User: The target is a two-component response regulator from Staphylococcus.

Target sequence: MQQNQPFNMTVTITKIQALLRRTYDFTTQVNNLTVDDCELLLDAAKLKFNEETIDLTHTELQIMHSLFQNKGKFVSRNALIEKCWESEHFIDDNTLAVNITRLRKKLQKLGLTDFIETKKNVGYRVGDV

Starting minibinder: PSRFERQYEQLRRLLFLLGEVLGLRAAAAAVRELRRDVVENAADSPERRRVVRLFDRYIAHVERRIARQ

Here is the predicted structure of the unmutated complex.
Amino acid sequence: MQQNQPFNMTVTITKIQALLRRTYDFTTQVNNLTVDDCELLLDAAKLKFNEETIDLTHTELQIMHSLFQNKGKFVSRNALIEKCWESEHFIDDNTLAVNITRLRKKLQKLGLTDFIETKKNVGYRVGDV
Amino acid sequence: PSRFERQYEQLRRLLFLLGEVLGLRAAAAAVRELRRDVVENAADSPERRRVVRLFDRYIAHVERRIARQ
Repeated sequence: MQQNQPFNMTVTITKIQALLRRTYDFTTQVNNLTVDDCELLLDAAKLKFNEETIDLTHTELQIMHSLFQNKGKFVSRNALIEKCWESEHFIDDNTLAVNITRLRKKLQKLGLTDFIETKKNVGYRVGDV
Repeated sequence: PSRFERQYEQLRRLLFLLGEVLGLRAAAAAVRELRRDVVENAADSPERRRVVRLFDRYIAHVERRIARQ
């Protein structure tokens, strides 16, 4: 293969999509997570409640995924920081708090008040016990 | 946003899903292979450099998570 081919993002994306499809039927095997009838739509990067949807940023998706995966349990600040992999946009306590505030506003727009619980010195939690 | 920026955001989301679907070890191996293919077969460009950096950050993140298991 000649090394002087122009870079093609579509080829890169297509290769990843093929890997996902070969492992499992990606569209039917990607489990969306649900907490109190609020759905986290992983492939669309959206929250859904009562037929309303709201878009999530990449960072917000990773936070909500961690909280939804651990519904009913507190997830520590350090665990959330380690889950978010973008070192270019390093997530720390200040950045985490800003993202939690943004998520709370998005959840409030869906009609979900007090959906994310904060316990000082422990972390964040969604869902029932 | 430009076509490249939309595809870049799609790529970030797909990398996240790749880790969830394949598991961390297989995802890291797959992204290393993709990185090699890009470096060996595509002409240098700002877009290529951004994607290679994204792959490197993803691999580092996944390997850190594996080490903590």

Expert: Every structure and effect described here is computed, resting on a model's prediction of the interface rather than on measurement.

User: What does H61E, in the binder's third helix, do?

Expert: It leaves predicted binding about the same, so the starting design remains the baseline. H61 lies against the target's K83 and W85 and hydrogen-bonds to the K83 backbone. Glutamate keeps only the W85 contact, which suggests that the link to K83 adds little here.

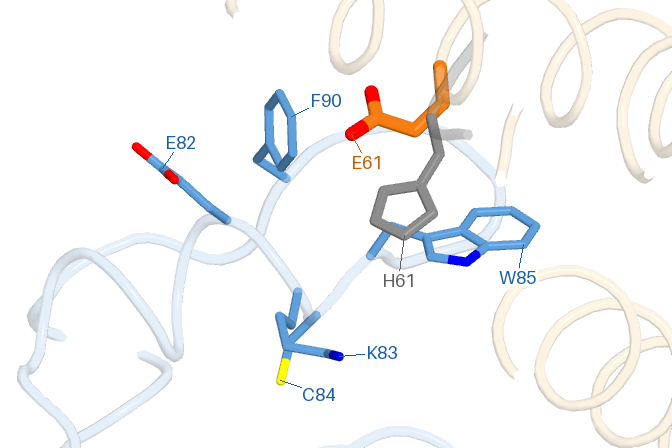
H61E near the target's K83 and W85, with the old side chain in gray, the new one in orange and target residues in blue. The close-ups each come from a single predicted structure, whose polar contacts are dashed; the description keeps to bonds found in a majority of the models.

User: What about R13I, in the first helix?

Expert: That design is a better predicted binder and becomes the baseline. Arginine hydrogen-bonds to the backbone of the target's D43, whereas isoleucine settles against its A45 and H58. The binder's neighboring R12 also gains a hydrogen bond to H58. This patch seems to suit a compact hydrophobic side chain more than a long, charged one.

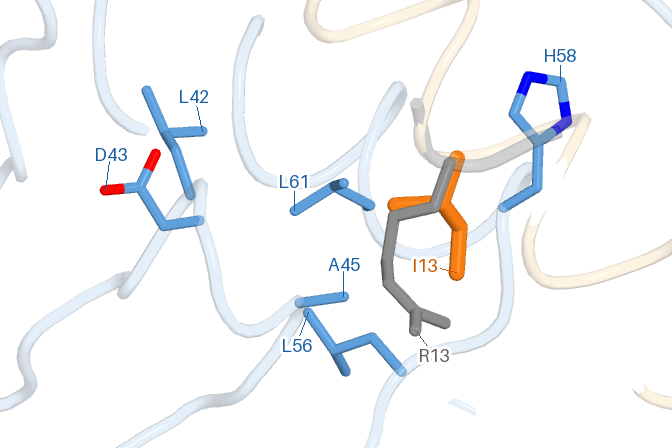
R13I with the target's D43, A45 and H58.

User: How does F16T+E20R+R48V fare?

Expert: It is predicted to diminish binding sharply, and the baseline stands. In the first helix, F16 covers the target's L61, Q62 and H65, while the small threonine offers only a hydrogen bond to H58. The binder's R20 and V48 keep their predecessors' contacts with the target's H65 and F7, but its R68 loses a salt bridge to E82. Removing the aromatic ring is a plausible cause, though the mutations are not separated.

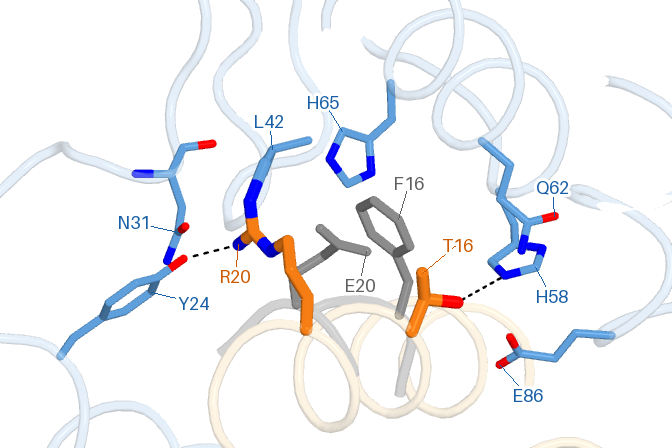
F16T and E20R near the target's H58, Q62 and H65.

User: And V51D+H61E, both in the third helix?

Expert: This is a poorer predicted binder, so neither mutation is kept. V51 touches the target's F7 and M9, but aspartate reaches only F7, and the binder's Y8 and L11 also lose M9. E61 again gives up the target's K83. Since H61E alone is neutral in the starting design, the likelier problem is a charge placed in a hydrophobic cluster.

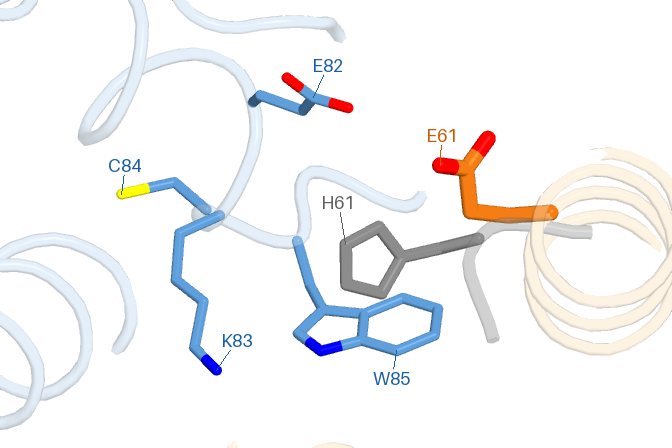
H61E beside the target's E82, K83, C84 and W85.

User: What happens with L22F+H61Y?

Expert: Predicted binding diminishes, and the baseline is unchanged. Late in the first helix, F22 retains leucine's contact with the target's T23 and adds L19. Y61 stays against the target's W85 but loses K83. Glutamate loses that same contact without penalty, so the contacts do not readily explain this result.

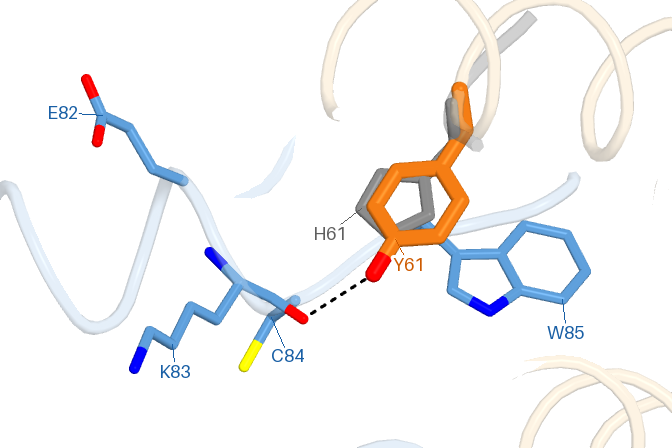
H61Y near the target's K83 and W85.

User: What is the effect of R12Q+A43Q+H61R?

Expert: The combination is predicted to boost binding, and all three mutations join R13I in the baseline. Q12 keeps arginine's hydrogen bond to the target's H58 while giving up its links to E86 and S87. In the binder's loop before the third helix, Q43 preserves the backbone hydrogen bond to the target's Q5 and now lies along N4, Q5 and P6. The long R61 stays on the target's W85 and bonds to the I81 backbone instead of K83. Broader loop contact and the new bond may both help, but no single mutation can take the credit.

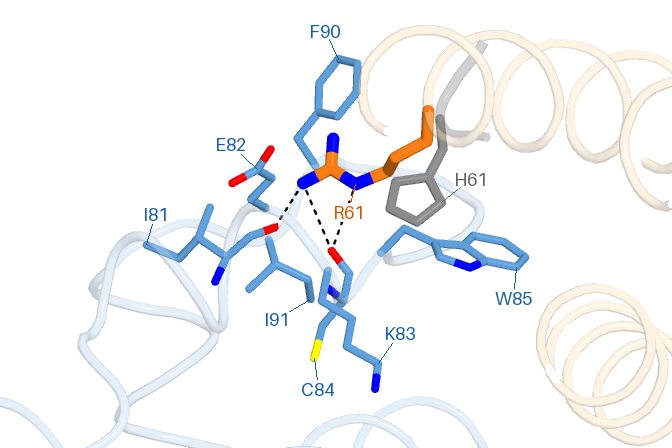
H61R among the target's I81, K83, W85 and F90.

User: How about L22F+A42S?

Expert: Predicted binding is essentially unchanged, and the baseline stays. F22 again adds the target's L19 to T23, and S42, in the binder's loop, meets the target's F7 as alanine does. Meanwhile the binder's L18 loses L19 and its V21 loses Y24, so the larger ring may merely redistribute contact.

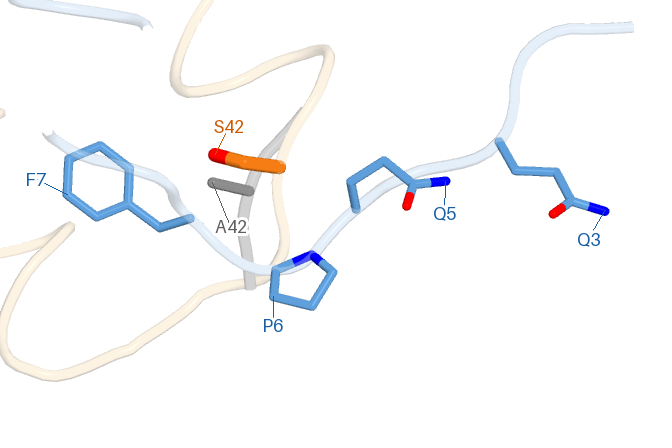
A42S next to the target's Q5, P6 and F7.

User: What does Q7M+L11R do in the first helix?

Expert: It makes a much poorer predicted binder and is dropped. Q7 hydrogen-bonds to the target's T10 and touches M9 and I13. Methionine cannot make a comparable bond and keeps only M9. R11 still reaches the target's M9, but brings a charge where leucine is nonpolar, and the binder's F4 and Y8 lose that residue. Either the missing bond or the disturbed hydrophobic cluster could be responsible.

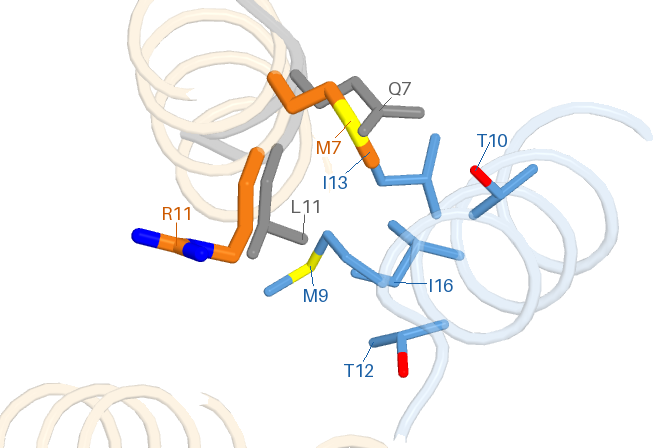
Q7M and L11R facing the target's M9, T10 and I13.

User: And F16M+L18M+D37N?

Expert: These are predicted to diminish binding, so the baseline holds. M16 keeps the target's L61, Q62 and H65 but misses L42, and M18 keeps I16 and L20 but misses L19. In the binder's second helix, D37 forms a salt bridge with the target's K15, which the neutral asparagine only grazes. Each mutation gives something up, and their shares of the loss are unknown.

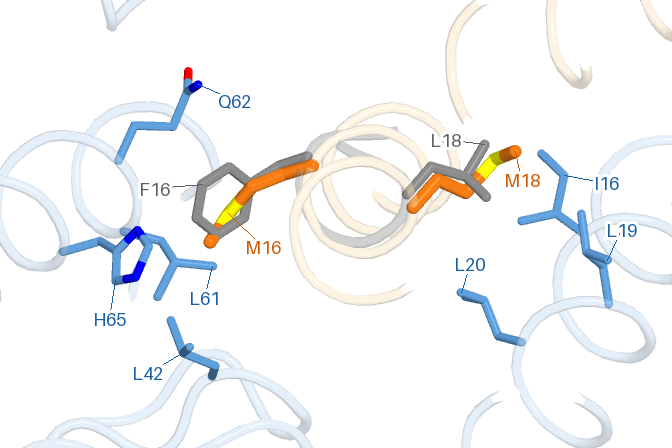
F16M and L18M with the target's I16, L19, L20, L42, L61, Q62 and H65.

User: What comes of I13L+L17F?

Expert: The design is a far better predicted binder, and both mutations enter the baseline. L13 trades isoleucine's contact with the target's A45 for L61 and Q62, while keeping H58. Position 17 stays on the target's L42, but the phenylalanine meets H65 where leucine meets L20. The binder's Q12 also shifts to the target's W85 and E88, and its E9 loses bonds to H58. The pair probably fills this largely hydrophobic surface more snugly, reseating the first helix.

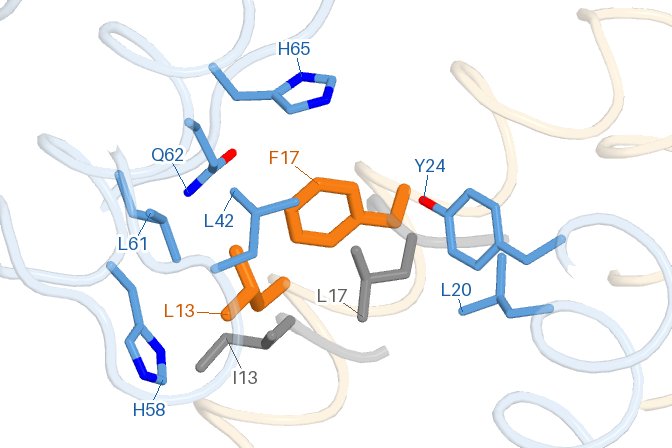
I13L and L17F amid the target's L20, L42, H58, L61, Q62 and H65.

User: What about L34P, in the second helix?

Expert: Proline is predicted to diminish binding and is not adopted. L34 rests against the target's K15 and I16, while P34 reaches only I16. Proline also lacks the backbone NH that a helix needs, so it may distort the binder. That would fit the more distant loss of hydrogen bonds from the binder's Y8 and Q12 to the target's E88.

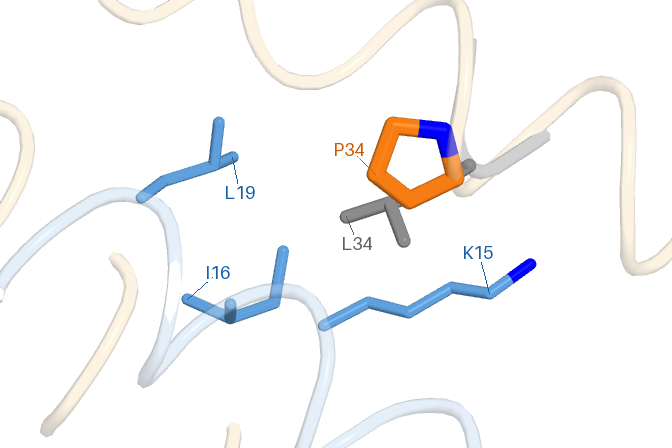
L34P beside the target's K15, I16 and L19.

User: How does L13I+Q43A+R61H compare?

Expert: It is a poorer predicted binder than the baseline, which stays. I13 loses the target's L61. A43 keeps its backbone bond to the target's Q5 and touches N4, but no longer lies along Q5 and P6. H61 still bonds to the target's E82 backbone, yet lacks arginine's bond to I81. All three contact sites thin out, with no single culprit evident.

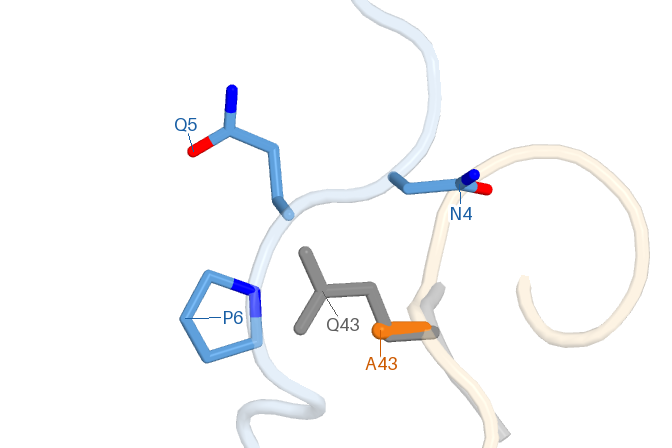
Q43A alongside the target's N4, Q5 and P6.

User: And Q12M+F17L+A42S?

Expert: Predicted binding diminishes greatly, and none of them carries forward. M12 lies against the target's H58 and S87, without Q12's hydrogen bonds to W85 and E88. L17 leaves the target's H65 for L20 and D43, and the binder's unmutated L13 loses H58, L61 and Q62. S42 keeps the target's F7 and is tolerated alongside L22F, so suspicion falls on the two first-helix mutations.

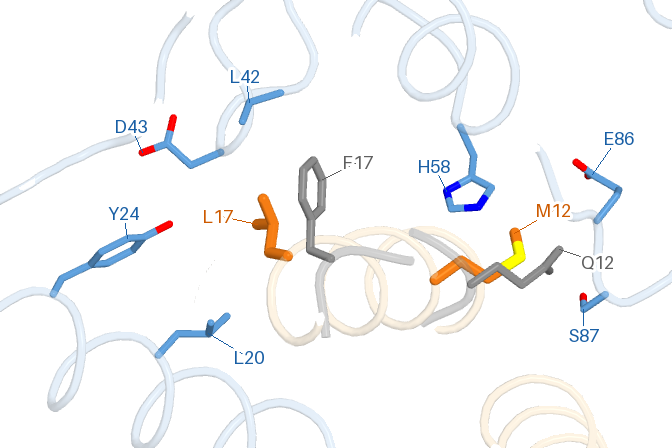
Q12M and F17L near the target's L20, L42, D43, H58 and S87.

User: What does Q43A+R61H do with L13 left in place?

Expert: It gives a much poorer predicted binder, leaving the baseline as it is. A43 retains only the backbone bond to the target's Q5. H61 touches the target's W85 instead of engaging I81, E82 and F90, and the binder's Y8 and Q12 lose their bonds to E88. This supports Q43 and R61 as a pair, without separating them. The loss is milder when L13I is included, which suggests that these positions do not act independently.

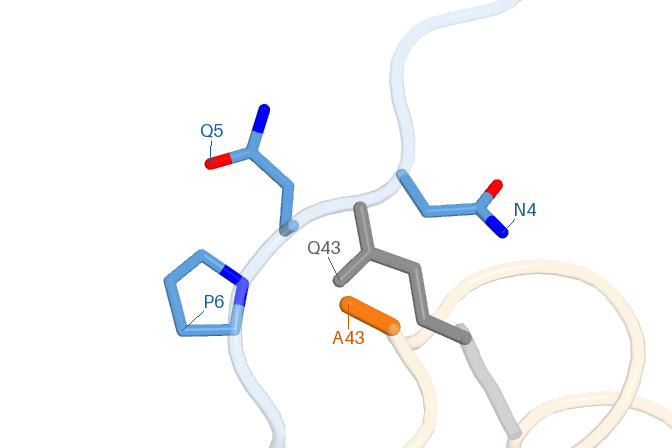
Q43A by the target's N4, Q5 and P6.

User: What happens with L18W?

Expert: Tryptophan is predicted to diminish binding severely and is not kept. In the first helix, L18 fits against the target's I16 and L20, whereas W18 meets I16 and L19. The binder's Q12 and L54 also lose the target's E88. The large, rigid ring probably does not fit the space leucine occupies and shifts the binder.

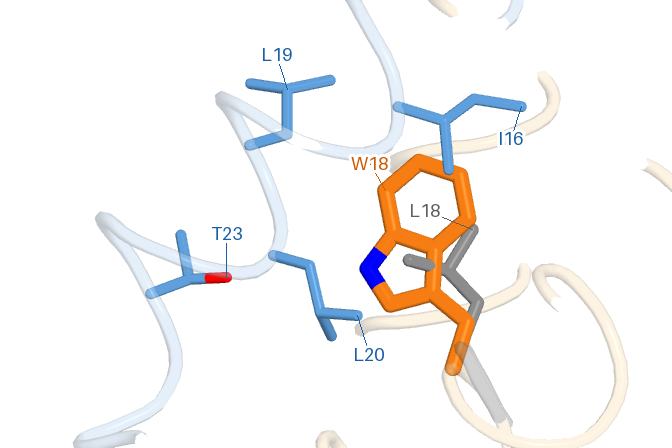
L18W with the target's I16, L19, L20 and T23.

User: And L14M, a turn earlier on that helix?

Expert: The result is a poorer predicted binder, so L14 stays. Both side chains touch the target's I13, I16 and Q17, so those contacts do not explain the difference. The binder's L18 does lose I16, hinting that the unbranched, flexible methionine supports the neighboring fit less well.

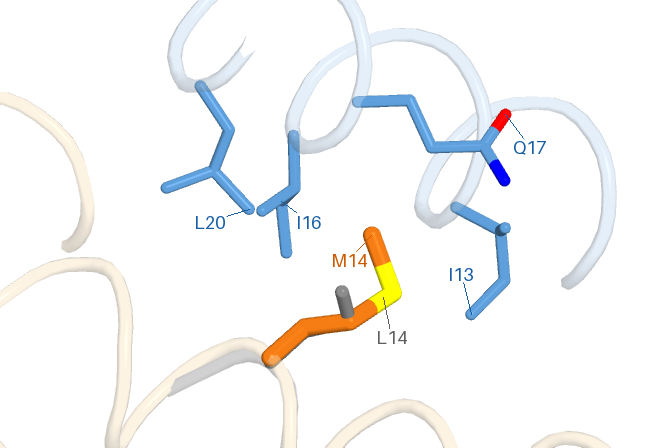
L14M against the target's I13, I16 and Q17.

User: How does F4L+L54N fare?

Expert: It makes little difference to predicted binding, and the baseline is retained. Near the binder's N-terminus, L4 touches the target's M9 just as phenylalanine does. In the third helix, N54 gives up leucine's contact with the target's W85 but hydrogen-bonds to E88, while the binder's Y8 loses its own bond there. The polar gain may offset those losses.

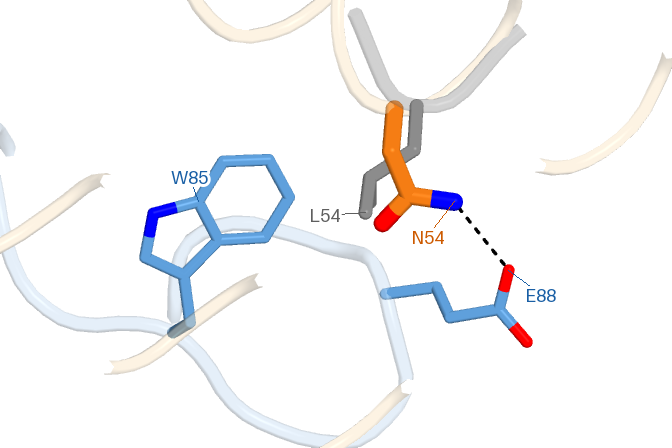
L54N near the target's W85 and E88.

User: What about E40D, in the second helix?

Expert: Predicted binding stays about level, and the mutation is not adopted. Glutamate and aspartate both only skim the target's N4. Shortening a side chain at the fringe while keeping its charge appears to matter little.

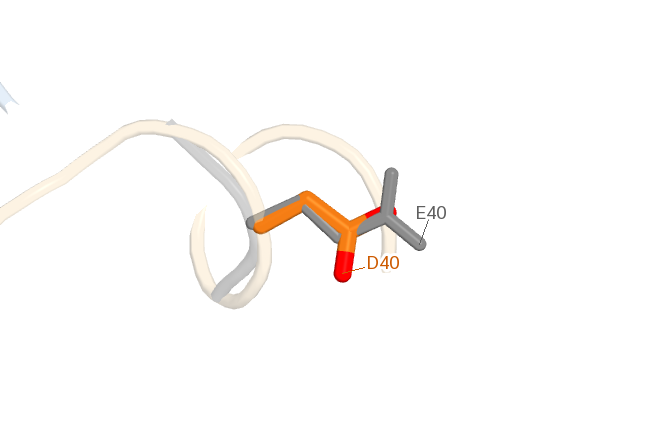
E40D, with no target residue close enough to be drawn.

User: Which design is best overall?

Expert: The baseline carrying R12Q+R13L+L17F+A43Q+H61R. It is a far better predicted binder than the start, and its interface is modelled with confidence.

Final sequence: PSRFERQYEQLQLLLFFLGEVLGLRAAAAAVRELRRDVVENAQDSPERRRVVRLFDRYIARVERRIARQ

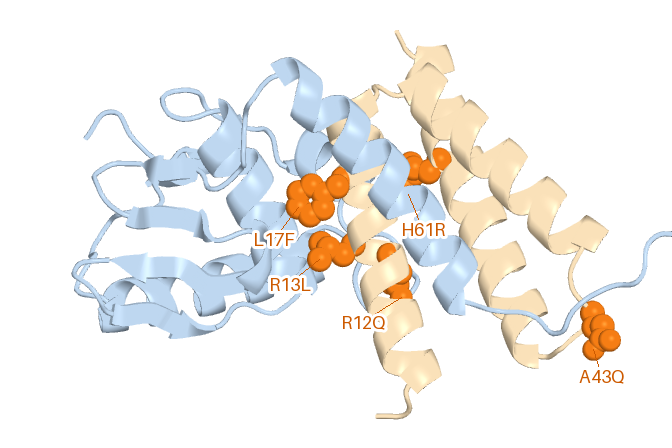
The whole final complex, with the target in pale blue, the binder in pale orange and side chains that differ from the start as orange spheres.

User: What does this target want from a binder?

Expert: The predictions favor a first helix with well-fitted hydrophobic side chains. That means leucines at binder positions 14 and 18 against the target's I13, I16 and L20, and L13, F16 and F17 across its L42, H58, L61, Q62 and H65. The binder's L11 and V51 give the target's F7 and M9 a nonpolar partner, and its L34 covers K15 and I16.

Around that core, they favor polar side chains with specific partners: the binder's Q7 for the target's T10, Q12 for W85 and E88, D37 for K15, Q43 for N4 through P6, and R61 for the I81 and E82 backbone. Much of this evidence comes from combined mutations, so individual contributions are uncertain. Binder positions 4, 40, 42 and 54 appear more forgiving.

The predictions disfavor tryptophan at binder position 18, methionine at 14 and proline at 34. They also point away from charges at 11 or 51, smaller side chains at 16 or 17, and replacing the hydrogen-bonding glutamines at 7 and 12 with methionine.